A leucine on a strand of ThiS, a thiamine biosynthesis protein from Epsilonproteobacteria, offers a greasy foothold in a site rich in glutamates. The starting nanobody surrounds it with residues from CDR2, CDR3 and the framework, and also reaches a neighbouring helix.

Target sequence: MLVCDGVNGMKKVWINGEEREFLDALTLLEMIESLGIMEKVMAAAVNTQIIKQAEWGAFIPKAGDRIELLQFVGGGER

Starting nanobody: EVQLQESGGGLVQAGGSLRLSCAASGSSVSTYVIGWYRQAPGKQREVVAVIAISGRANYVDSVKGRFTISRDNAKNTVYLQMNSLKPEDTAVYYCNVYTGVPSDGGEWGKGTLVTVSS

Predicted structure:
Amino acid sequence: MLVCDGVNGMKKVWINGEEREFLDALTLLEMIESLGIMEKVMAAAVNTQIIKQAEWGAFIPKAGDRIELLQFVGGGER
Amino acid sequence: EVQLQESGGGLVQAGGSLRLSCAASGSSVSTYVIGWYRQAPGKQREVVAVIAISGRANYVDSVKGRFTISRDNAKNTVYLQMNSLKPEDTAVYYCNVYTGVPSDGGEWGKGTLVTVSS
Repeated sequence: MLVCDGVNGMKKVWINGEEREFLDALTLLEMIESLGIMEKVMAAAVNTQIIKQAEWGAFIPKAGDRIELLQFVGGGER
Repeated sequence: EVQLQESGGGLVQAGGSLRLSCAASGSSVSTYVIGWYRQAPGKQREVVAVIAISGRANYVDSVKGRFTISRDNAKNTVYLQMNSLKPEDTAVYYCNVYTGVPSDGGEWGKGTLVTVSS
């Protein structure tokens, strides 16, 4: 399947196997924040490459990237 | 959970301006990534602008340079300033938490209608 980058400034990525559509310029940090899980994410990988937390704010995922977020699961949230 | 209410829509001539408001309650709006969306008749709802927790703004190409998203934490409100309005901007506008879900993943308010006449 071909994904058309930059259609009206939007891109599609996969996060933990679910497709999501974000503005082109959003960083990995901003994507994690949008999911409401920033304090729960222990590790992030993009296309199997670990992205260190210090780099999340400068890393801009590309269309089609597969993002895997390892989360700490607390008792009061799922 | 944050509750959001849109207001400020109306009828305006092409080239005119409107400011939309997204008043939040139940939580501080500053702890969420907030988006403004619009839905024209017969079209899918689309995001037009997003404000990150840091306050950094992002826009789709079709509104860059014309629309400005901002946040006033003291009023717990997110705004969309819309300038140089075109008939193509006619839509119901919504605000919501931005999570990148491509379809109906969240609850939507009634929105606020913006009609741009030529």

Every structure and outcome here is computed, and none is measured in an experiment. Numbering runs sequentially along each chain, not by an antibody scheme, and all changes are in the binder.

That leucine is target L23, touched by binder V50, N58 and V60. Binder Y98, T99 and G100 hydrogen-bond along the same strand, from target R20 to L23. Binder V33, A52, I53 and R56 meet the helix carrying target E30, E33 and S34, while binder D61 and S62 hold the loop at target N8.

## Candidate 1

With I53L and D104E, the binder is predicted to bind more tightly than the starting design. L53 rests against target E33 as the isoleucine does. D104 has no steady partner, but glutamate, one carbon longer, forms a salt bridge with target R20, despite the like charge of target E18 nearby. The bridge is a plausible source of the gain, though neither change is tested alone. Both are carried forward.

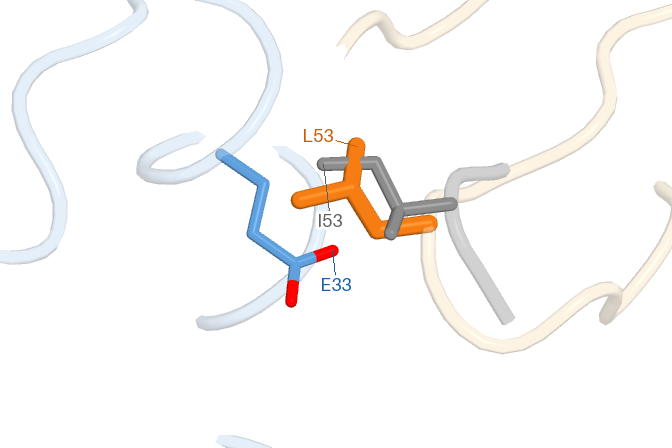
I53L beside target E33, with the old side chain in gray, the new one in orange and the target in blue. These views use one predicted model apiece and draw its polar contacts as dashes; only those that persist from model to model count as bonds in the text.

## Candidate 2

After V33P, Y98D and E104L, the modelled interface is far less stable than in the best design so far, and the binder cannot be placed reliably. Aspartate removes the ring lying against target F22, leucine cannot pair with target R20, and proline may distort the backbone facing the helix. None is kept.

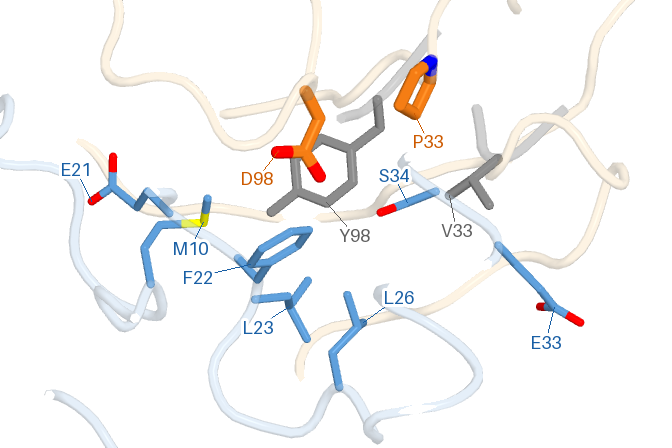
Y98D and V33P, with target F22, L23, E33 and S34.

## Candidate 3

In the V50L, L53G and E104Y variant, predicted recognition is much poorer than in the best design so far, which stays. No trustworthy binding mode emerges, so explanations are guesses: leucine may crowd target L23, glycine leaves no side chain to meet target E33, and tyrosine gives up the charge facing target R20.

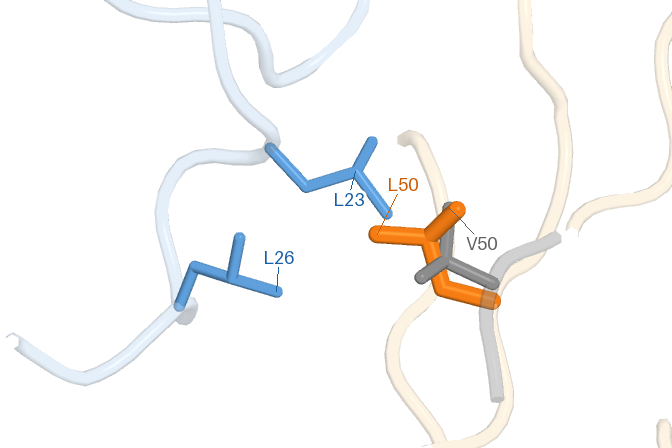
V50L, with target L23 and L26.

## Candidate 4

Together, V33F, N58Y and E104S push predicted binding sharply downward and are dropped. The binder's position becomes uncertain. Large rings replace compact side chains beside target E33 and S34 (position 33) and target L23, A25 and L26 (position 58), and may not fit. Serine also forfeits the salt bridge.

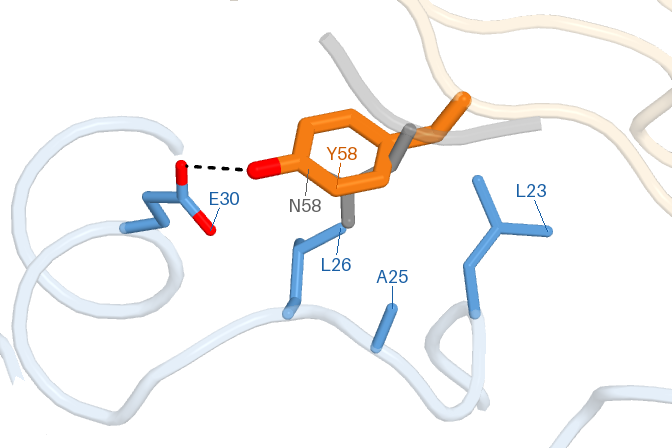
N58Y, with target L23, A25, L26 and E30.

## Candidate 5

If V33I, G100S and E104W were made, binding would be expected to suffer badly, so the best design so far stands. No dependable complex is found. G100 bonds backbone to backbone with target E21, and since glycine adopts shapes that other residues resist, even serine might disturb that pairing. Extra bulk at 33 or the lost charge at 104 could also be responsible.

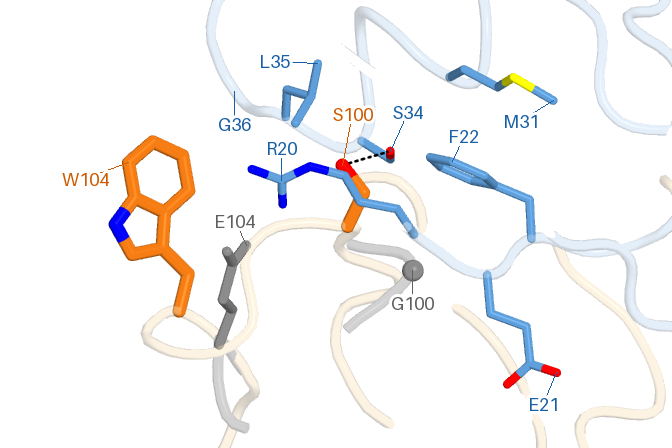
G100S and E104W, with target R20, E21, F22 and L35.

## Candidate 6

The V33A, T99G and V101I variant performs far worse in the prediction than the best design so far and is discarded. The binder shifts: A33 loses the helix, G99 only grazes target R20 and E21 in place of a backbone hydrogen bond to R20, and residue 101 moves from target R20 to L35. Framework Y37 and Q44 pick up target V7 and G6, apparently poor compensation for CDR2 contacts lost at target A25, E30 and E33.

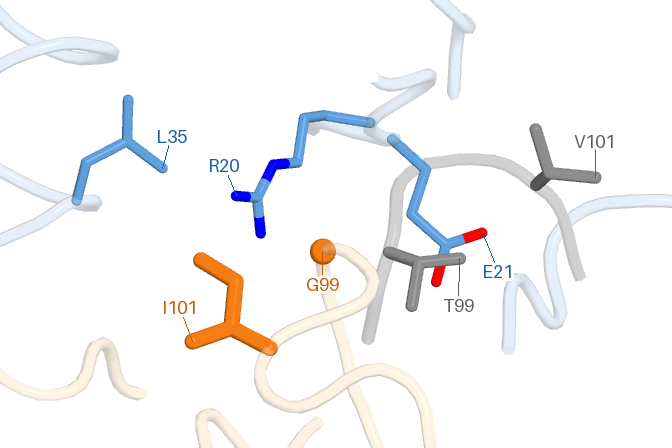
T99G and V101I, with target R20, E21 and L35 and the old binder overlaid on the new pose.

## Candidate 7

With V50Y and T99N, the binder is predicted to bind much less tightly, and neither is kept. Y50 extends beyond target L23 to L26 and hydrogen-bonds to target E30. N99 retains the backbone bond to target R20 and adds target S34. However, binder N58 loses target L23 and L26, and binder V60 also leaves that L23. Local gains seem to come at the neighbours' expense.

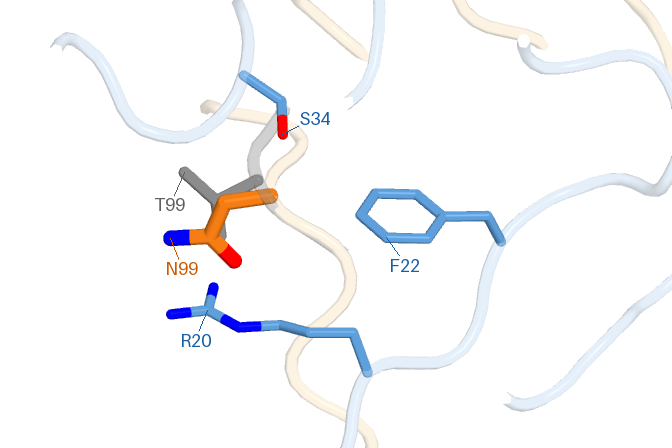
T99N, with target R20, F22 and S34.

## Candidate 8

After L53G, R56A and Y98F, the computed interface is far less stable, and the set is rejected. The binder has no reliable placement. Alanine cannot reproduce R56's salt bridge to target E30 or its hydrogen bond to the target A25 backbone. Glycine removes the side chain at target E33, and phenylalanine lacks tyrosine's hydrogen-bonding hydroxyl. These effects cannot be separated here.

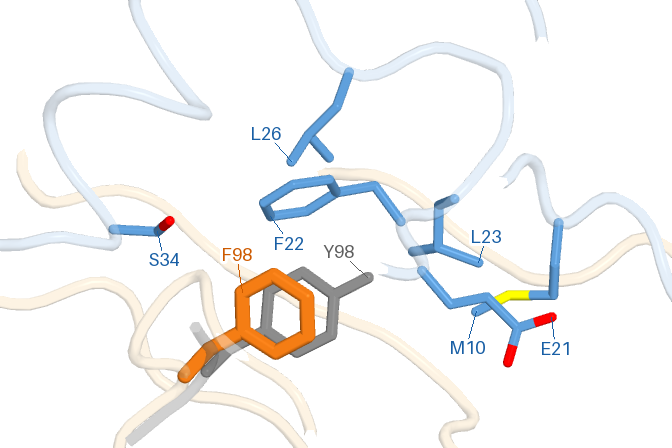
Y98F overlaid on the earlier design's pose, with target E21, F22, L23 and L26.

## Candidate 9

In the N58F, Y98R and G100D variant, modelled recognition falls far below that of the best design so far, which is retained. The arrangement of the complex is unresolved. Arginine replaces the ring beside nonpolar target F22 with a charge, aspartate brings an acid near target E21, and phenylalanine may be too large beside target L23.

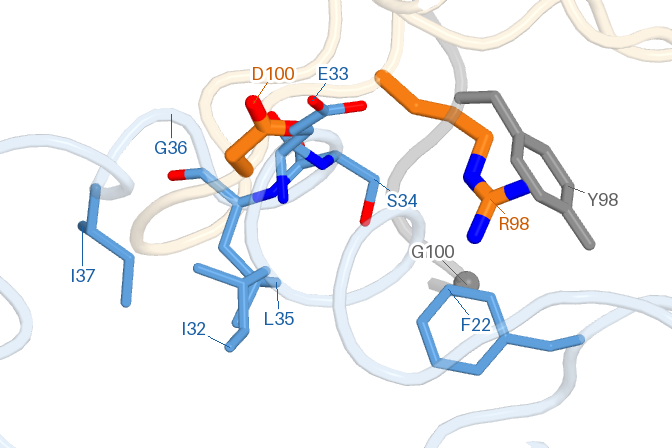
Y98R and G100D overlaid on the earlier design's pose, with target F22, E33, S34 and L35.

## Candidate 10

R56A, T99S and G100D drive predicted binding steeply downward and are set aside. No convincing fit is found. Serine could in principle preserve T99's backbone bond to target R20, so suspicion falls more on losing the bridge to target E30 and replacing the glycine opposite target E21.

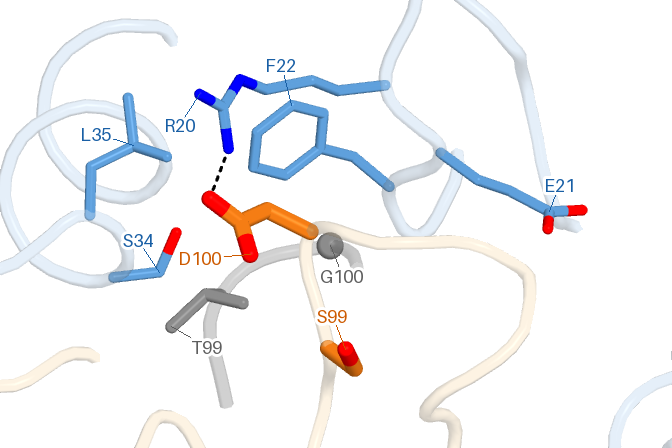
G100D and T99S, with target R20, E21 and F22.

## Candidate 11

With V33Q, Y98L and G100E in place, binding is expected to be severely compromised, and none carries forward. The binder cannot be positioned with confidence. Glutamine may be too long against target E33 and S34, leucine offers target F22 no aromatic partner, and glutamate may upset the pairing with target E21.

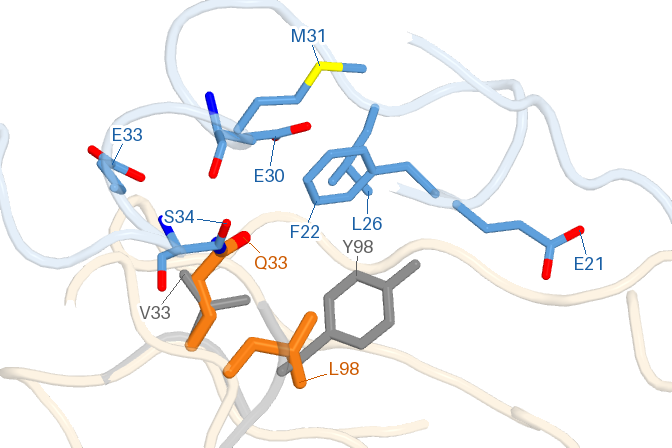
Y98L and V33Q overlaid on the earlier design's pose, with target F22, L26, E33 and S34.

## Candidate 12

The N58A, Y59H and V101N variant performs better in the prediction than the best design so far and replaces it. A58 keeps target L23 but gives up A25 and L26. H59 only brushes target L23, like the tyrosine before it, and N101 has less contact with target R20 than valine. Binder V47 gains target L23, while binder R56 lies less snugly against target E30 but keeps its salt bridge. These contacts do not clearly explain the gain.

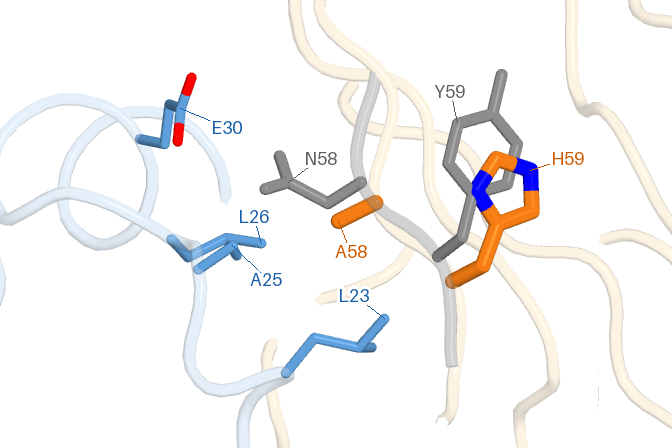
N58A and Y59H, with target L23, A25, L26 and E30.

## Candidate 13

With T31S, I34M and Y98F, the binder is predicted to bind far less tightly than the best design so far, which stays. No reliable complex results. Neither T31 nor I34 steadily touches the target, whereas Y98 hydrogen-bonds to the backbone of target E21 and L23. Losing its hydroxyl is one suspect. Another is position 34, which usually points into a nanobody's core, where methionine could shift the loops indirectly.

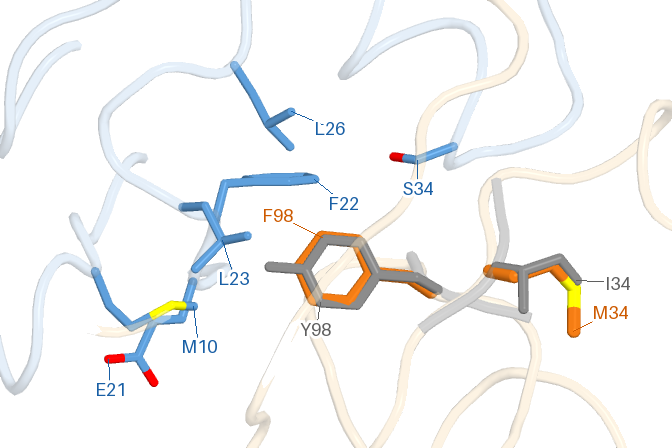
Y98F and I34M, with target E21, F22, L23 and L26.

## Candidate 14

After Y98F, G100D and N101S, the modelled interface is much less stable, and the changes are dropped. The binding geometry is uncertain. N101 has little contact with target R20 to lose, so the likelier trouble is at target E21, where the tyrosine hydroxyl disappears and an acid replaces the paired glycine.

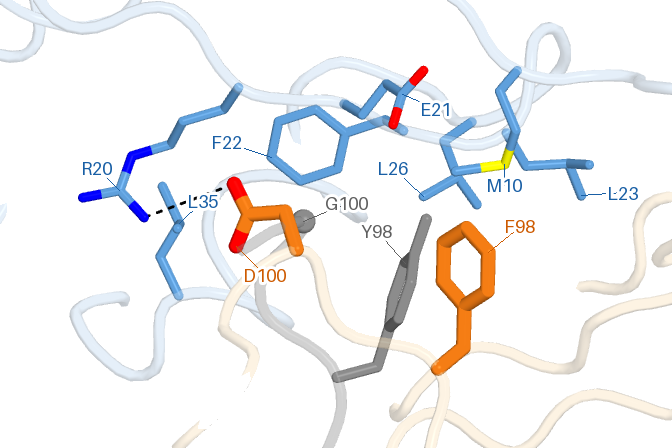
Y98F and G100D, with target R20, E21, F22 and L23.

## Candidate 15

In the L53V, R56D and Y98L variant, computed recognition is far poorer, leaving the best design so far unchanged. No credible placement emerges. Aspartate at 56 would turn attraction to target E30 into repulsion, valine shortens the reach toward target E33, and leucine removes the ring from target F22, L23 and L26.

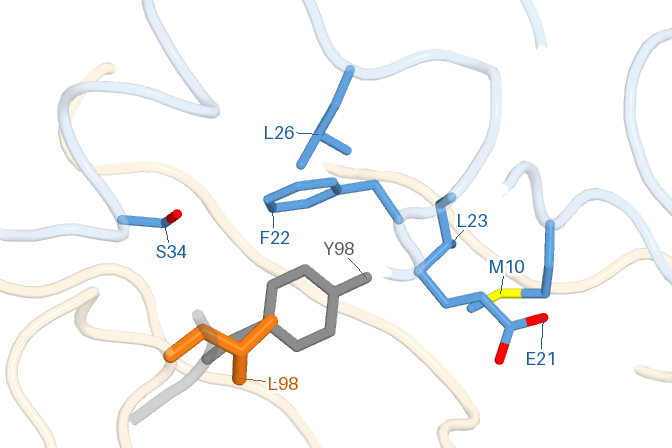
Y98L overlaid on the earlier design's pose, with target F22, L23 and L26.

## Candidate 16

Together, T31S, Y98F and G105I push predicted binding upward, and all are carried forward. F98 stays against target F22 and L23 but loses target L26 and the hydrogen bonds to the strand. Binder V50 now reaches target L26, and binder V47 leaves target L23. Positions 31 and 105 have no steady contact before or after, so the gain has no obvious cause at the interface.

The hydroxyl is evidently dispensable here. Candidate 13 shares T31S and Y98F, which suggests that I34M is harmful, G105I is helpful, or both.

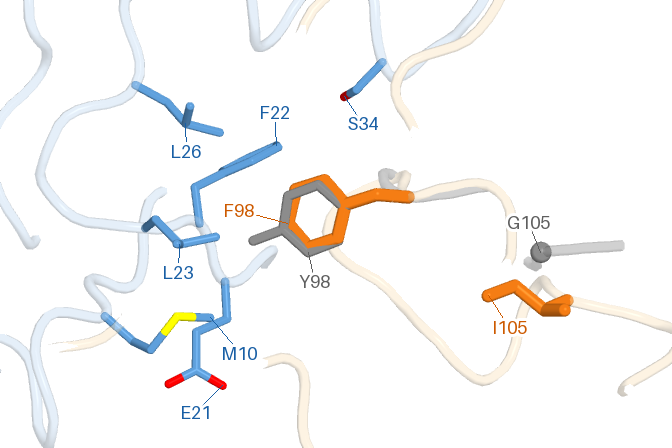
Y98F and G105I, with target E21, F22, L23 and L26.

## Candidate 17

If F98W, G100Y and E104D were made, binding would be expected to weaken greatly, so none is adopted. The binder finds no well-defined position. Tryptophan and tyrosine may overcrowd the target strand from E21 to L23, and the shorter aspartate probably falls short of target R20, as in the starting design.

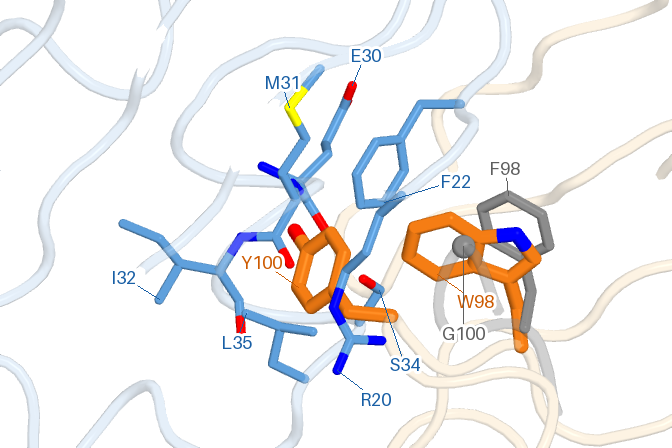
F98W and G100Y overlaid on the earlier design's pose, with target R20, F22, S34 and L35.

## Candidate 18

The R56I and G100F variant performs far worse in the prediction than the best design so far and is rejected. No dependable structure of the complex emerges. Isoleucine cannot supply arginine's polar links to target A25 and E30, and phenylalanine may obstruct the backbone pairing with target E21.

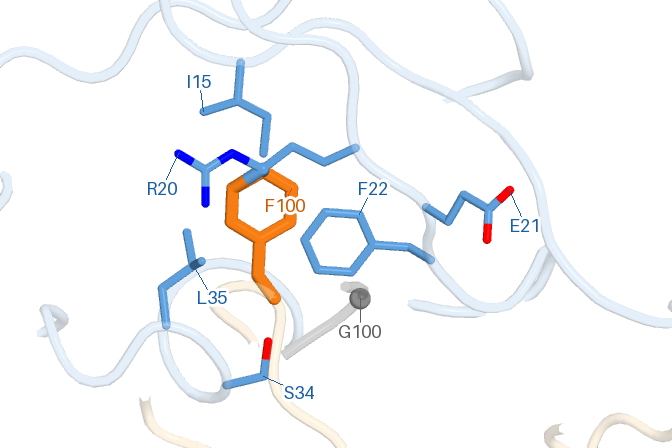
G100F, with target R20, E21, F22 and L35.

## What the target wants

The best design overall is candidate 16, carrying T31S, I53L, N58A, Y59H, Y98F, V101N, D104E and G105I. Its predicted binding is far better than the starting design's, and its interface is modelled with confidence.

Final nanobody: EVQLQESGGGLVQAGGSLRLSCAASGSSVSSYVIGWYRQAPGKQREVVAVIALSGRAAHVDSVKGRFTISRDNAKNTVYLQMNSLKPEDTAVYYCNVFTGNPSEIGEWGKGTLVTVSS

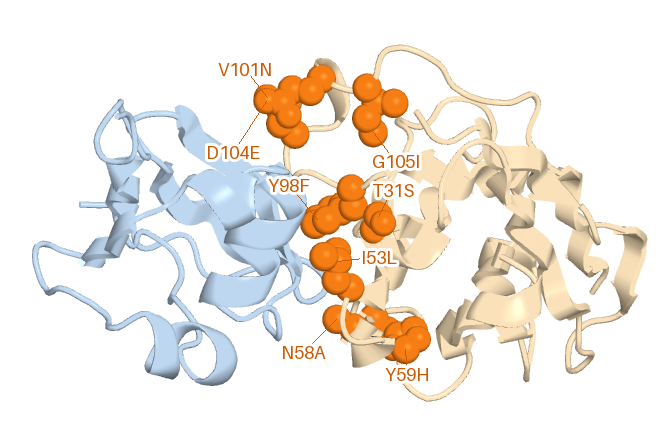
The final complex, with the target in pale blue, the binder in pale orange and the side chains that differ from the start as orange spheres.

The predictions favor compact nonpolar side chains around target L23, supplied by binder V50, A58 and V60, and a phenylalanine or tyrosine at binder 98 against target F22. They favor complementary charges nearby, with binder R56 facing target E30 and binder E104 long enough to reach target R20. Binder V33, A52 and L53 cover the helix with modest aliphatic groups. Backbone bonds from binder T99 and G100 secure the strand, while binder D61 and S62, never varied, hold the loop at target N8.

The predictions disfavor a side chain at binder 100, replacement of V33, R56 or T99, extra bulk at 50 or 58, and nonaromatic residues at 98. Each of these is tested only alongside other changes, so they are patterns and not isolated effects. Overall, the favored designs preserve the fit along both strand and helix, and added contacts seem of little use when they displace existing ones.